Nanobody substitutions against a DUF4440 domain-containing protein

The target is a bacterial DUF4440 domain-containing protein.

Target sequence: MDDKGEIVELALAWAEAIVSNDAAAIGAFMADEWVIVGPDGATSRADFLALVASGDLAHDAMHGIGDARVETYGATALYTARMLNSGHFRGQAFTADEWTTDVFVRRGTRWHCVLSHVTGAT

Starting nanobody, numbered sequentially along the chain: EVQLVESGGGLVQPGRSLTLSCAASGFPVSGRYVGWYRQAPGKQRELVAAIVMALRLFADSVKGRFTISRDNAKNSIYLQMNSLRPEDTALYYCAASPLGRSDGNIYWGQGTQVTVSS

Structure prediction before any mutation:
Amino acid sequence: MDDKGEIVELALAWAEAIVSNDAAAIGAFMADEWVIVGPDGATSRADFLALVASGDLAHDAMHGIGDARVETYGATALYTARMLNSGHFRGQAFTADEWTTDVFVRRGTRWHCVLSHVTGAT
Amino acid sequence: EVQLVESGGGLVQPGRSLTLSCAASGFPVSGRYVGWYRQAPGKQRELVAAIVMALRLFADSVKGRFTISRDNAKNSIYLQMNSLRPEDTALYYCAASPLGRSDGNIYWGQGTQVTVSS
């Protein structure tokens, strides 16, 4: 399997982990320095996983719409997809429709996400 | 003294737009969960839209029609409501609370009425 195929499989597995709402499983895809960036700035790995661990944030579904764009540059890979999400925040149902770019870095034999960037699709 | 003050509600025809504003005083909106909730007569309060760190979350019924934003410099939160429908008629509340393991207070505004009627 080439690097692009591996990144696609990794992104799908990470989405499954997110829907499992298991903070340890989700965190296994993230480098220690991972952040997610949106319109209001960056959120750390620790803060994001704390929302999951507390149960404040839970996902019920997460899947891509259309084709993903995958580009590799040696030990760096960019995965861009439109992601349709649903779940609950503090017991209140939500949806989100976002363009997401995930930046993966290979360290040794494994890829980990170091940055996610999200913007609203609409 | 801690306050959230909503404004911008009113009576509008279906298909029109409104912008709701929420001015916070006595605390910064930055670093908090902020959101808009609504309650129609005889119904439970429901989430409309929220900013949770880098994430933007919406009720399915408003997805694609409403957007939420925060202006930290003005200490304010906004809800842009487009393509309004009669079922959007409700009292709209602004809310703010600490994120994560929140033992802090949830601050609520008094609400602003939105009425969508043909």

All structures and binding changes here are computational predictions rather than measurements.

The first design, Pro28→Thr/Ser97→Glu, ranks far better than the start and becomes the incumbent, on which further substitutions are made. In CDR3, Ser97 hydrogen-bonds to target Arg90, whereas the longer, negatively charged glutamate forms a salt bridge with it and also rests against target Phe89. Position 28 in CDR1 has no lasting contact either way, so Glu97 is the likelier cause, though this pair cannot separate them.

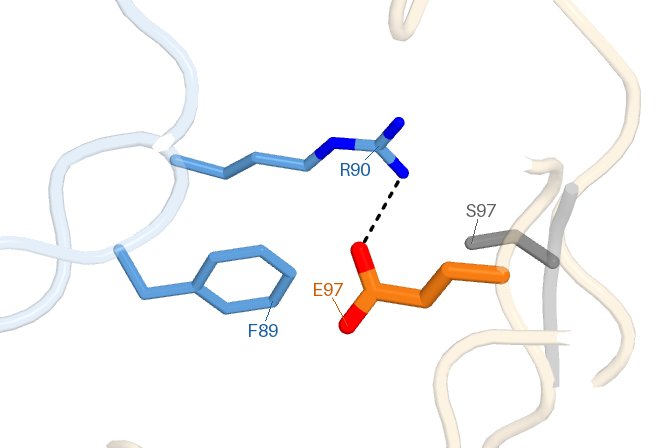
Ser97→Glu, with the old side chain in gray, the new one in orange, and target Phe89 and Arg90 in blue. Dashes in these pictures mark polar contacts in a single prediction; the text follows the consensus of the predictions, so the two can differ.

With Arg101→Tyr, predicted affinity falls. This CDR3 arginine only grazes target Asp56 and Arg90, while the tyrosine lies against target Thr43, Asp47 and Leu51 in a shifted pose. Binder Tyr33 and Tyr37 lose contacts in the move, which may outweigh what the ring gains.

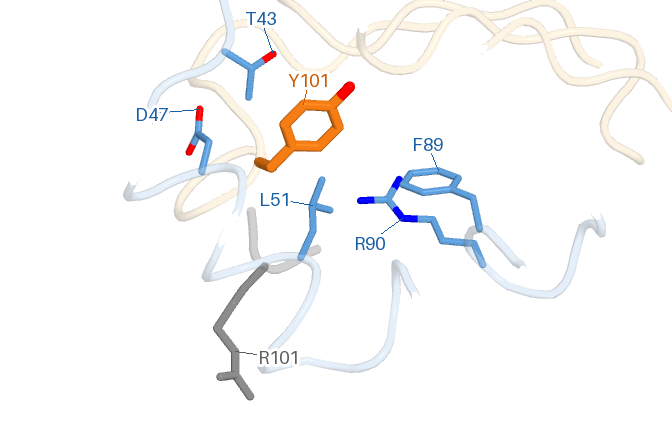
Arg101→Tyr near target Thr43, Asp47 and Leu51, with the old binder laid onto the new pose.

Glu97→Trp/Ser102→His is predicted to diminish binding sharply. Tryptophan still meets target Phe89 and Arg90 but cannot form the salt bridge, and binder Ala54 and Phe58 give up hydrogen bonds. Position 102 stays marginal, so the lost charge is the main suspect.

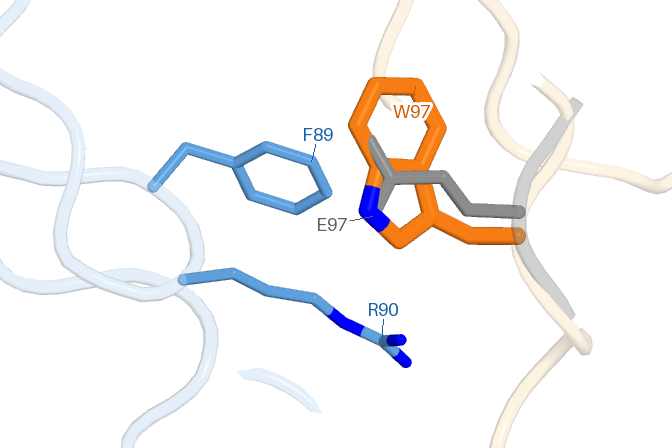
Glu97→Trp beside target Phe89 and Arg90.

Arg56→Val ranks worse than the incumbent. Valine keeps this CDR2 position against target Pro39, but it is short and neutral, and the salt bridge to target Asp40 disappears. Nonpolar contact alone seems a poor replacement.

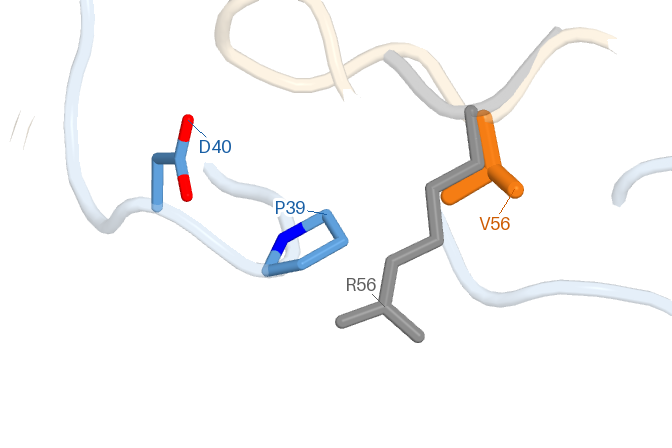
Arg56→Val beside target Pro39 and Asp40.

Predicted affinity falls steeply with Ile51→Val, also in CDR2. Isoleucine just brushes target Asp40, and valine actually makes fuller contact with it, so the contacts do not explain the loss.

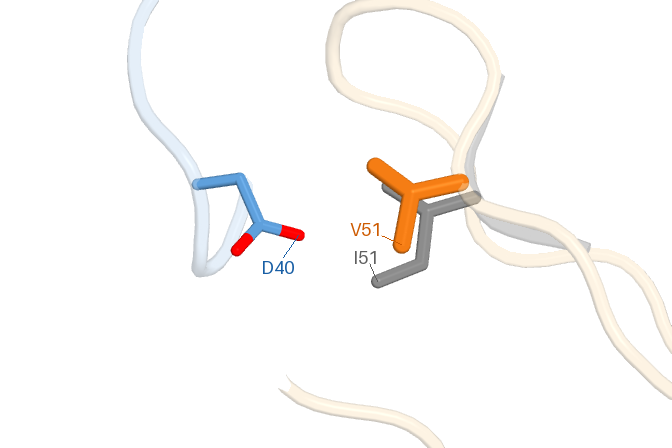
Ile51→Val next to target Asp40.

Pro98→Trp is predicted to diminish binding. The proline's backbone hydrogen-bonds to target Arg90, whereas tryptophan finds no stable contact, and framework Tyr37 comes away from target Gln92. The rigid proline may hold CDR3 in a shape that presents its backbone to the target.

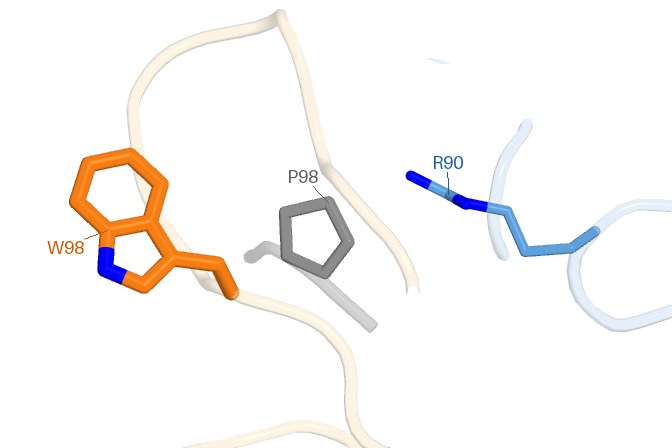
Pro98→Trp next to target Arg90.

The double substitution Phe58→Ile/Ser102→Thr ranks far worse. Position 58 in CDR2 keeps its backbone-to-backbone hydrogen bond with target Thr95 but loses another to that residue, and the salt bridge from framework Arg70 to target Asp40 breaks. Position 102 also loses its faint contact with target Asp56 and Arg90. Either substitution could be responsible.

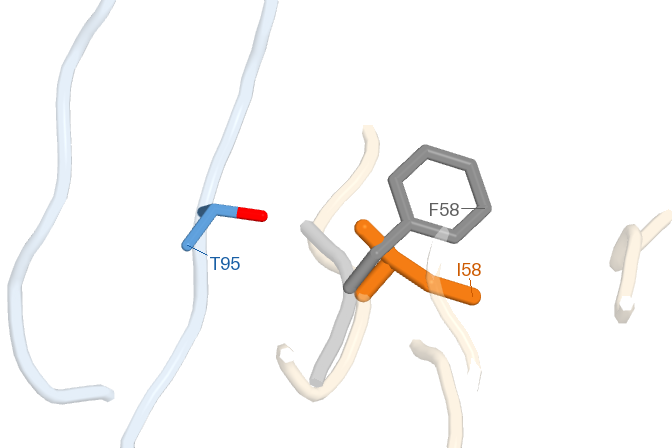
Phe58→Ile alongside target Thr95.

With Gly100→Leu, predicted affinity rises, and the leucine is carried forward. Glycine skims target Asp56 and Arg90, and leucine only skims Arg90. Its CDR3 neighbor Arg101, however, now lies against target Arg90 despite their like charges. The benefit may be indirect, with the loop settling once a flexible glycine is replaced.

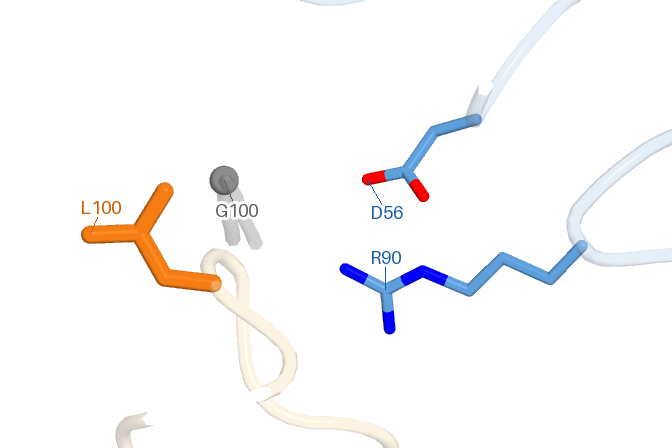
Gly100→Leu near target Asp56 and Arg90.

Arg101→Ser leaves predicted affinity about level, and the incumbent stands. Arginine here forms a salt bridge with target Asp56 but sits close to the positive target Arg90. Serine hydrogen-bonds to the same aspartate instead, so the lost attraction and the relieved repulsion may roughly cancel.

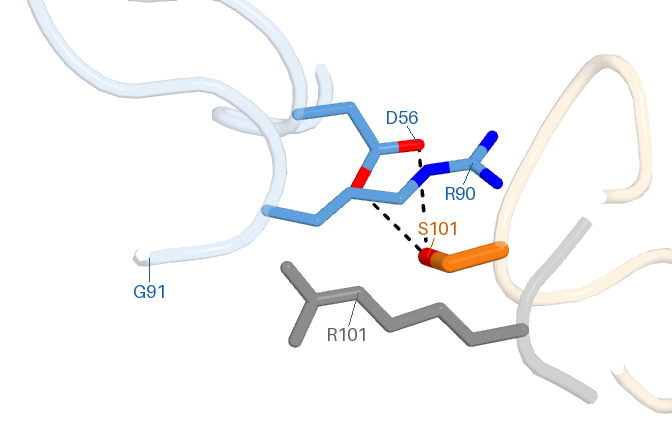
Arg101→Ser with target Asp56, Arg90 and Gly91.

Gly31→Asp is predicted to boost binding and joins the incumbent. Neither residue at this CDR1 position holds a contact with the target. Elsewhere, binder Ala54 gains contact with target Ala42, and binder Arg70 hydrogen-bonds to the backbone of target Asp40, which suggests an indirect effect on how the nanobody sits.

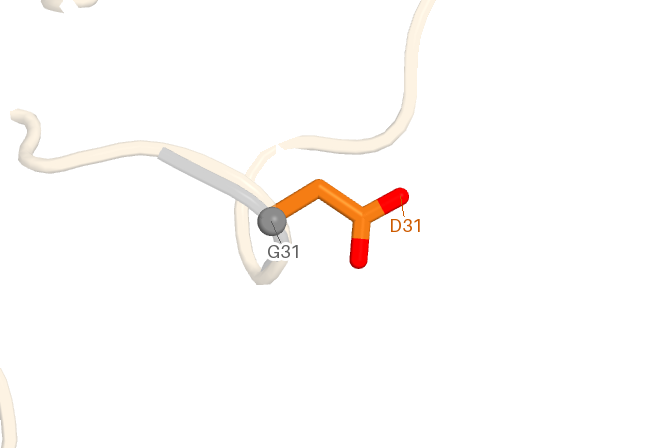
Gly31→Asp, with no target residue close enough to be drawn.

Glu97→Ser ranks far worse. The salt bridge to target Arg90 gives way to a glancing contact from the short, neutral serine. Because binder Thr28 stays in place, this reversal isolates position 97 and supports glutamate as the main source of the first design's gain.

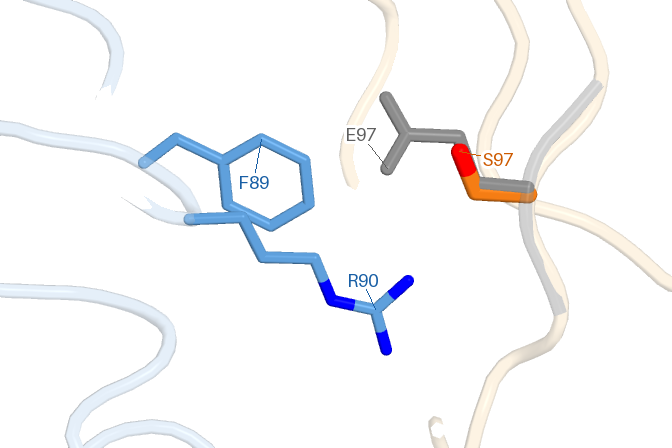
Glu97→Ser beside target Phe89 and Arg90.

Predicted affinity falls with Arg56→Lys. Lysine retains both the contact with target Pro39 and the salt bridge to target Asp40, leaving no obvious explanation. Since valine also ranks worse here, arginine's broad guanidinium group may offer something beyond charge.

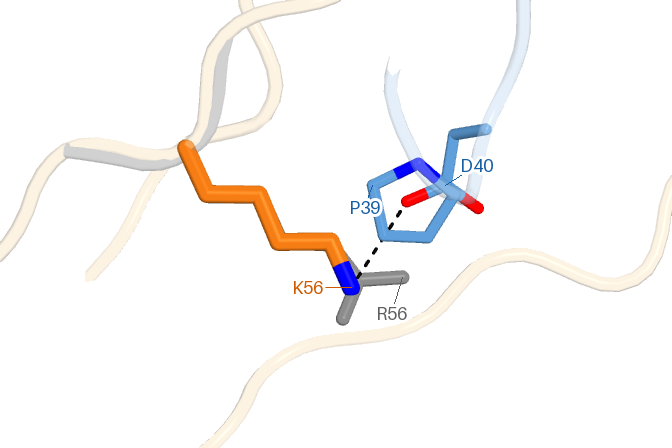
Arg56→Lys beside target Pro39 and Asp40.

Tyr33→Glu/Phe58→Asn is predicted to diminish binding greatly. In CDR1, the Tyr33 ring spans target Leu51, Phe89 and Arg90; glutamate gains a salt bridge to that arginine but no longer reaches the leucine. Asn58 loses a hydrogen bond to target Thr95, as isoleucine does, and binder Leu99 loses its bond to target Arg90. The new charge pair apparently cannot compensate, though neither substitution can be blamed alone.

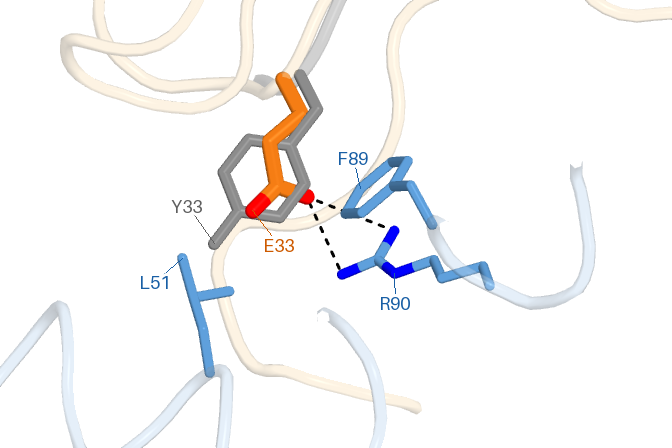
Tyr33→Glu among target Leu51, Phe89 and Arg90.

Leu99→His ranks about the same and is not kept. The backbone hydrogen bond to target Arg90 fades to a light touch, while binder Leu100 meets target Ala50 and binder Arg101 moves its salt bridge from target Asp56 to Asp47. This stretch of CDR3 seems able to trade one set of contacts for another.

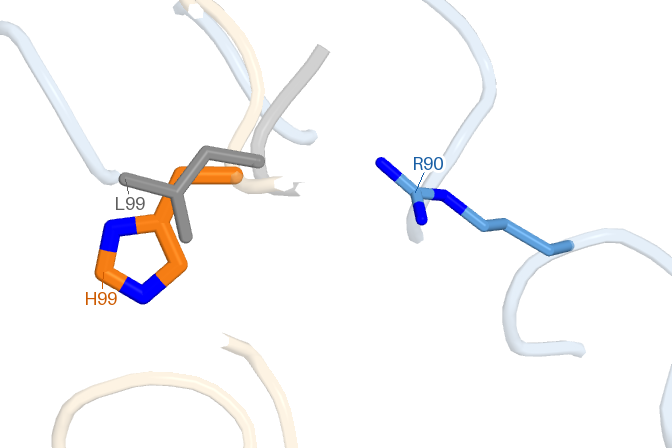
Leu99→His next to target Arg90.

With Ile51→Tyr, predicted affinity falls a long way. Both residues sit against target Asp40, but with tyrosine, binder Ala54 leaves target Ile36, and binder Phe58 and Arg70 lose hydrogen bonds. The large ring plausibly disturbs the seating of CDR2.

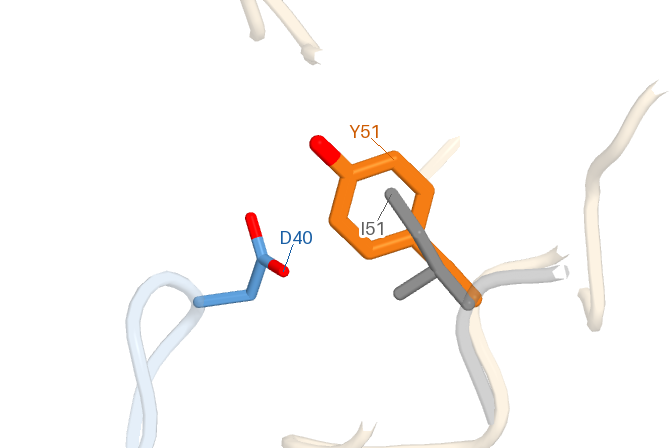
Ile51→Tyr next to target Asp40.

Ala54→Asn/Arg101→Glu ranks far worse. The small CDR2 alanine nestles against target Ile36 and Ala42, with a backbone hydrogen bond to target Thr43; asparagine instead reaches target Glu98 and Val118. Glu101 pairs with target Arg90 but faces the like charge of target Asp56. The pose shifts, and framework Tyr37 and Leu47 lose contacts with target Gln92. Crowding at position 54 is one possible cause, but it is not tested alone.

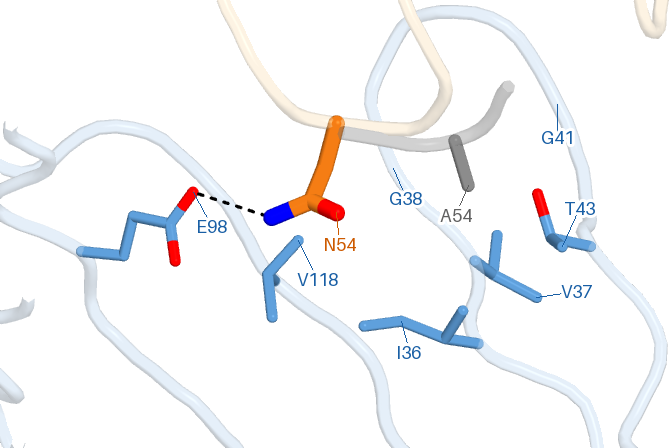
Ala54→Asn amid target Ile36, Thr43, Glu98 and Val118.

Predicted binding is essentially unchanged by Val52→Ile/Leu100→Arg, so the incumbent stays. Either branched side chain at position 52 leans on target Phe89, and either residue at position 100 hardly reaches target Arg90. The similar contacts fit the similar ranking.

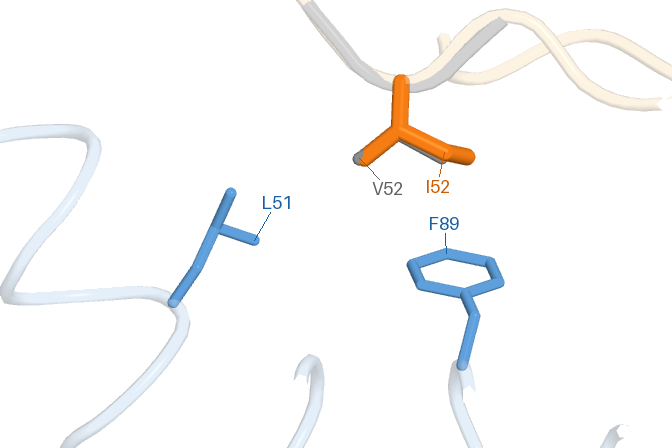
Val52→Ile near target Leu51 and Phe89.

Tyr33→Trp is predicted to diminish binding. Tryptophan keeps target Phe89 and Arg90 but loses Leu51. Binder Pro98 and Leu99 also lose their backbone hydrogen bonds to target Arg90, and binder Arg101 its salt bridge to target Asp56, as though the larger ring unsettles CDR3.

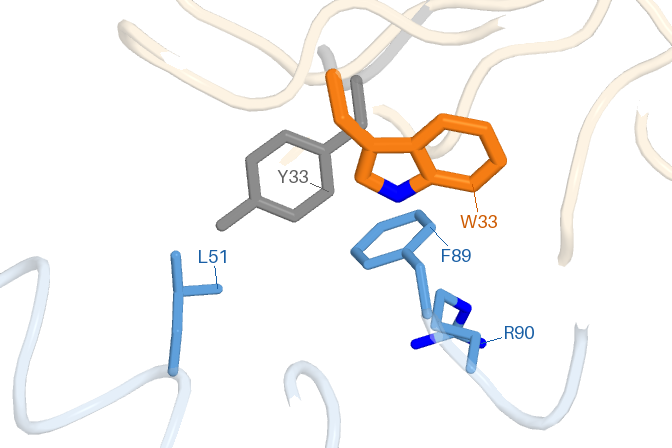
Tyr33→Trp among target Leu51, Phe89 and Arg90.

Ile51→His ranks worse. Histidine adds a hydrogen bond to target Asp40, but binder Arg70 loses its own bond to that residue's backbone, and binder Ala54 parts from target Ala42. With smaller, aromatic and polar replacements all ranking lower, isoleucine's particular shape may be what supports this region.

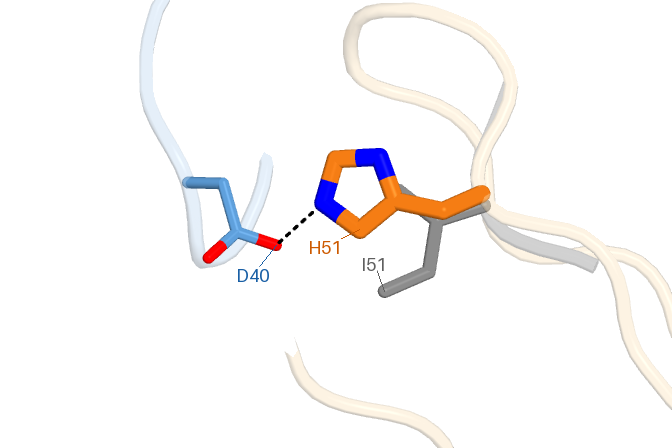
Ile51→His next to target Asp40.

The best design overall carries Pro28→Thr/Gly31→Asp/Ser97→Glu/Gly100→Leu. It ranks far better than the start, and its interface is predicted with confidence.

Final sequence: EVQLVESGGGLVQPGRSLTLSCAASGFTVSDRYVGWYRQAPGKQRELVAAIVMALRLFADSVKGRFTISRDNAKNSIYLQMNSLRPEDTALYYCAAEPLLRSDGNIYWGQGTQVTVSS

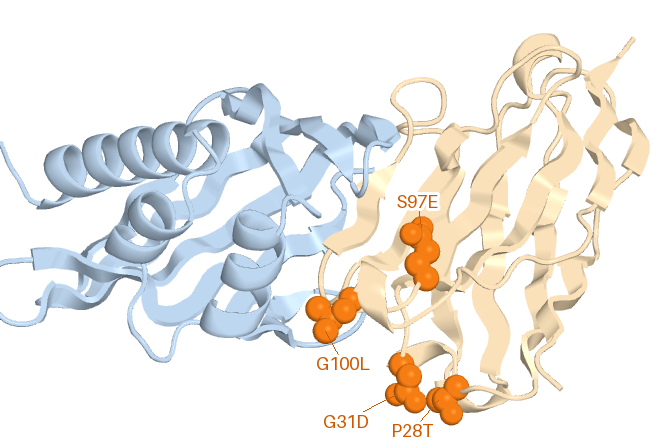
The whole final complex, with the target in pale blue, the binder in pale orange and the side chains that differ from the start as orange spheres.

Against this target, the predictions favor a binder that surrounds target Arg90. That means glutamate at binder position 97 for the salt bridge, Pro98 to present the CDR3 backbone, and tyrosine at 33 to span target Leu51, Phe89 and Arg90. Around target Pro39 and Asp40, they favor arginine at binder position 56 and isoleucine at 51, where even conservative replacements rank worse.

Nonpolar binder residues supply much of the remaining contact, with Val52 and Leu57 on target Phe89 and Met53 on target Leu51. A small Ala54 beside target Ile36 and Phe58 along target Thr95 also look worth keeping, although that evidence comes only from paired substitutions. Aspartate at binder position 31 and leucine at 100 are preferred to glycine, probably for indirect reasons, and positions 99 to 101 tolerate some variety.

The predictions disfavor removing the charge at binder position 56 or 97, and placing tryptophan at 33 or 98 or tyrosine at 51 or 101. Several lower-ranked designs gain a local contact while losing others nearby, so judge each substitution by what happens across the whole modelled interface.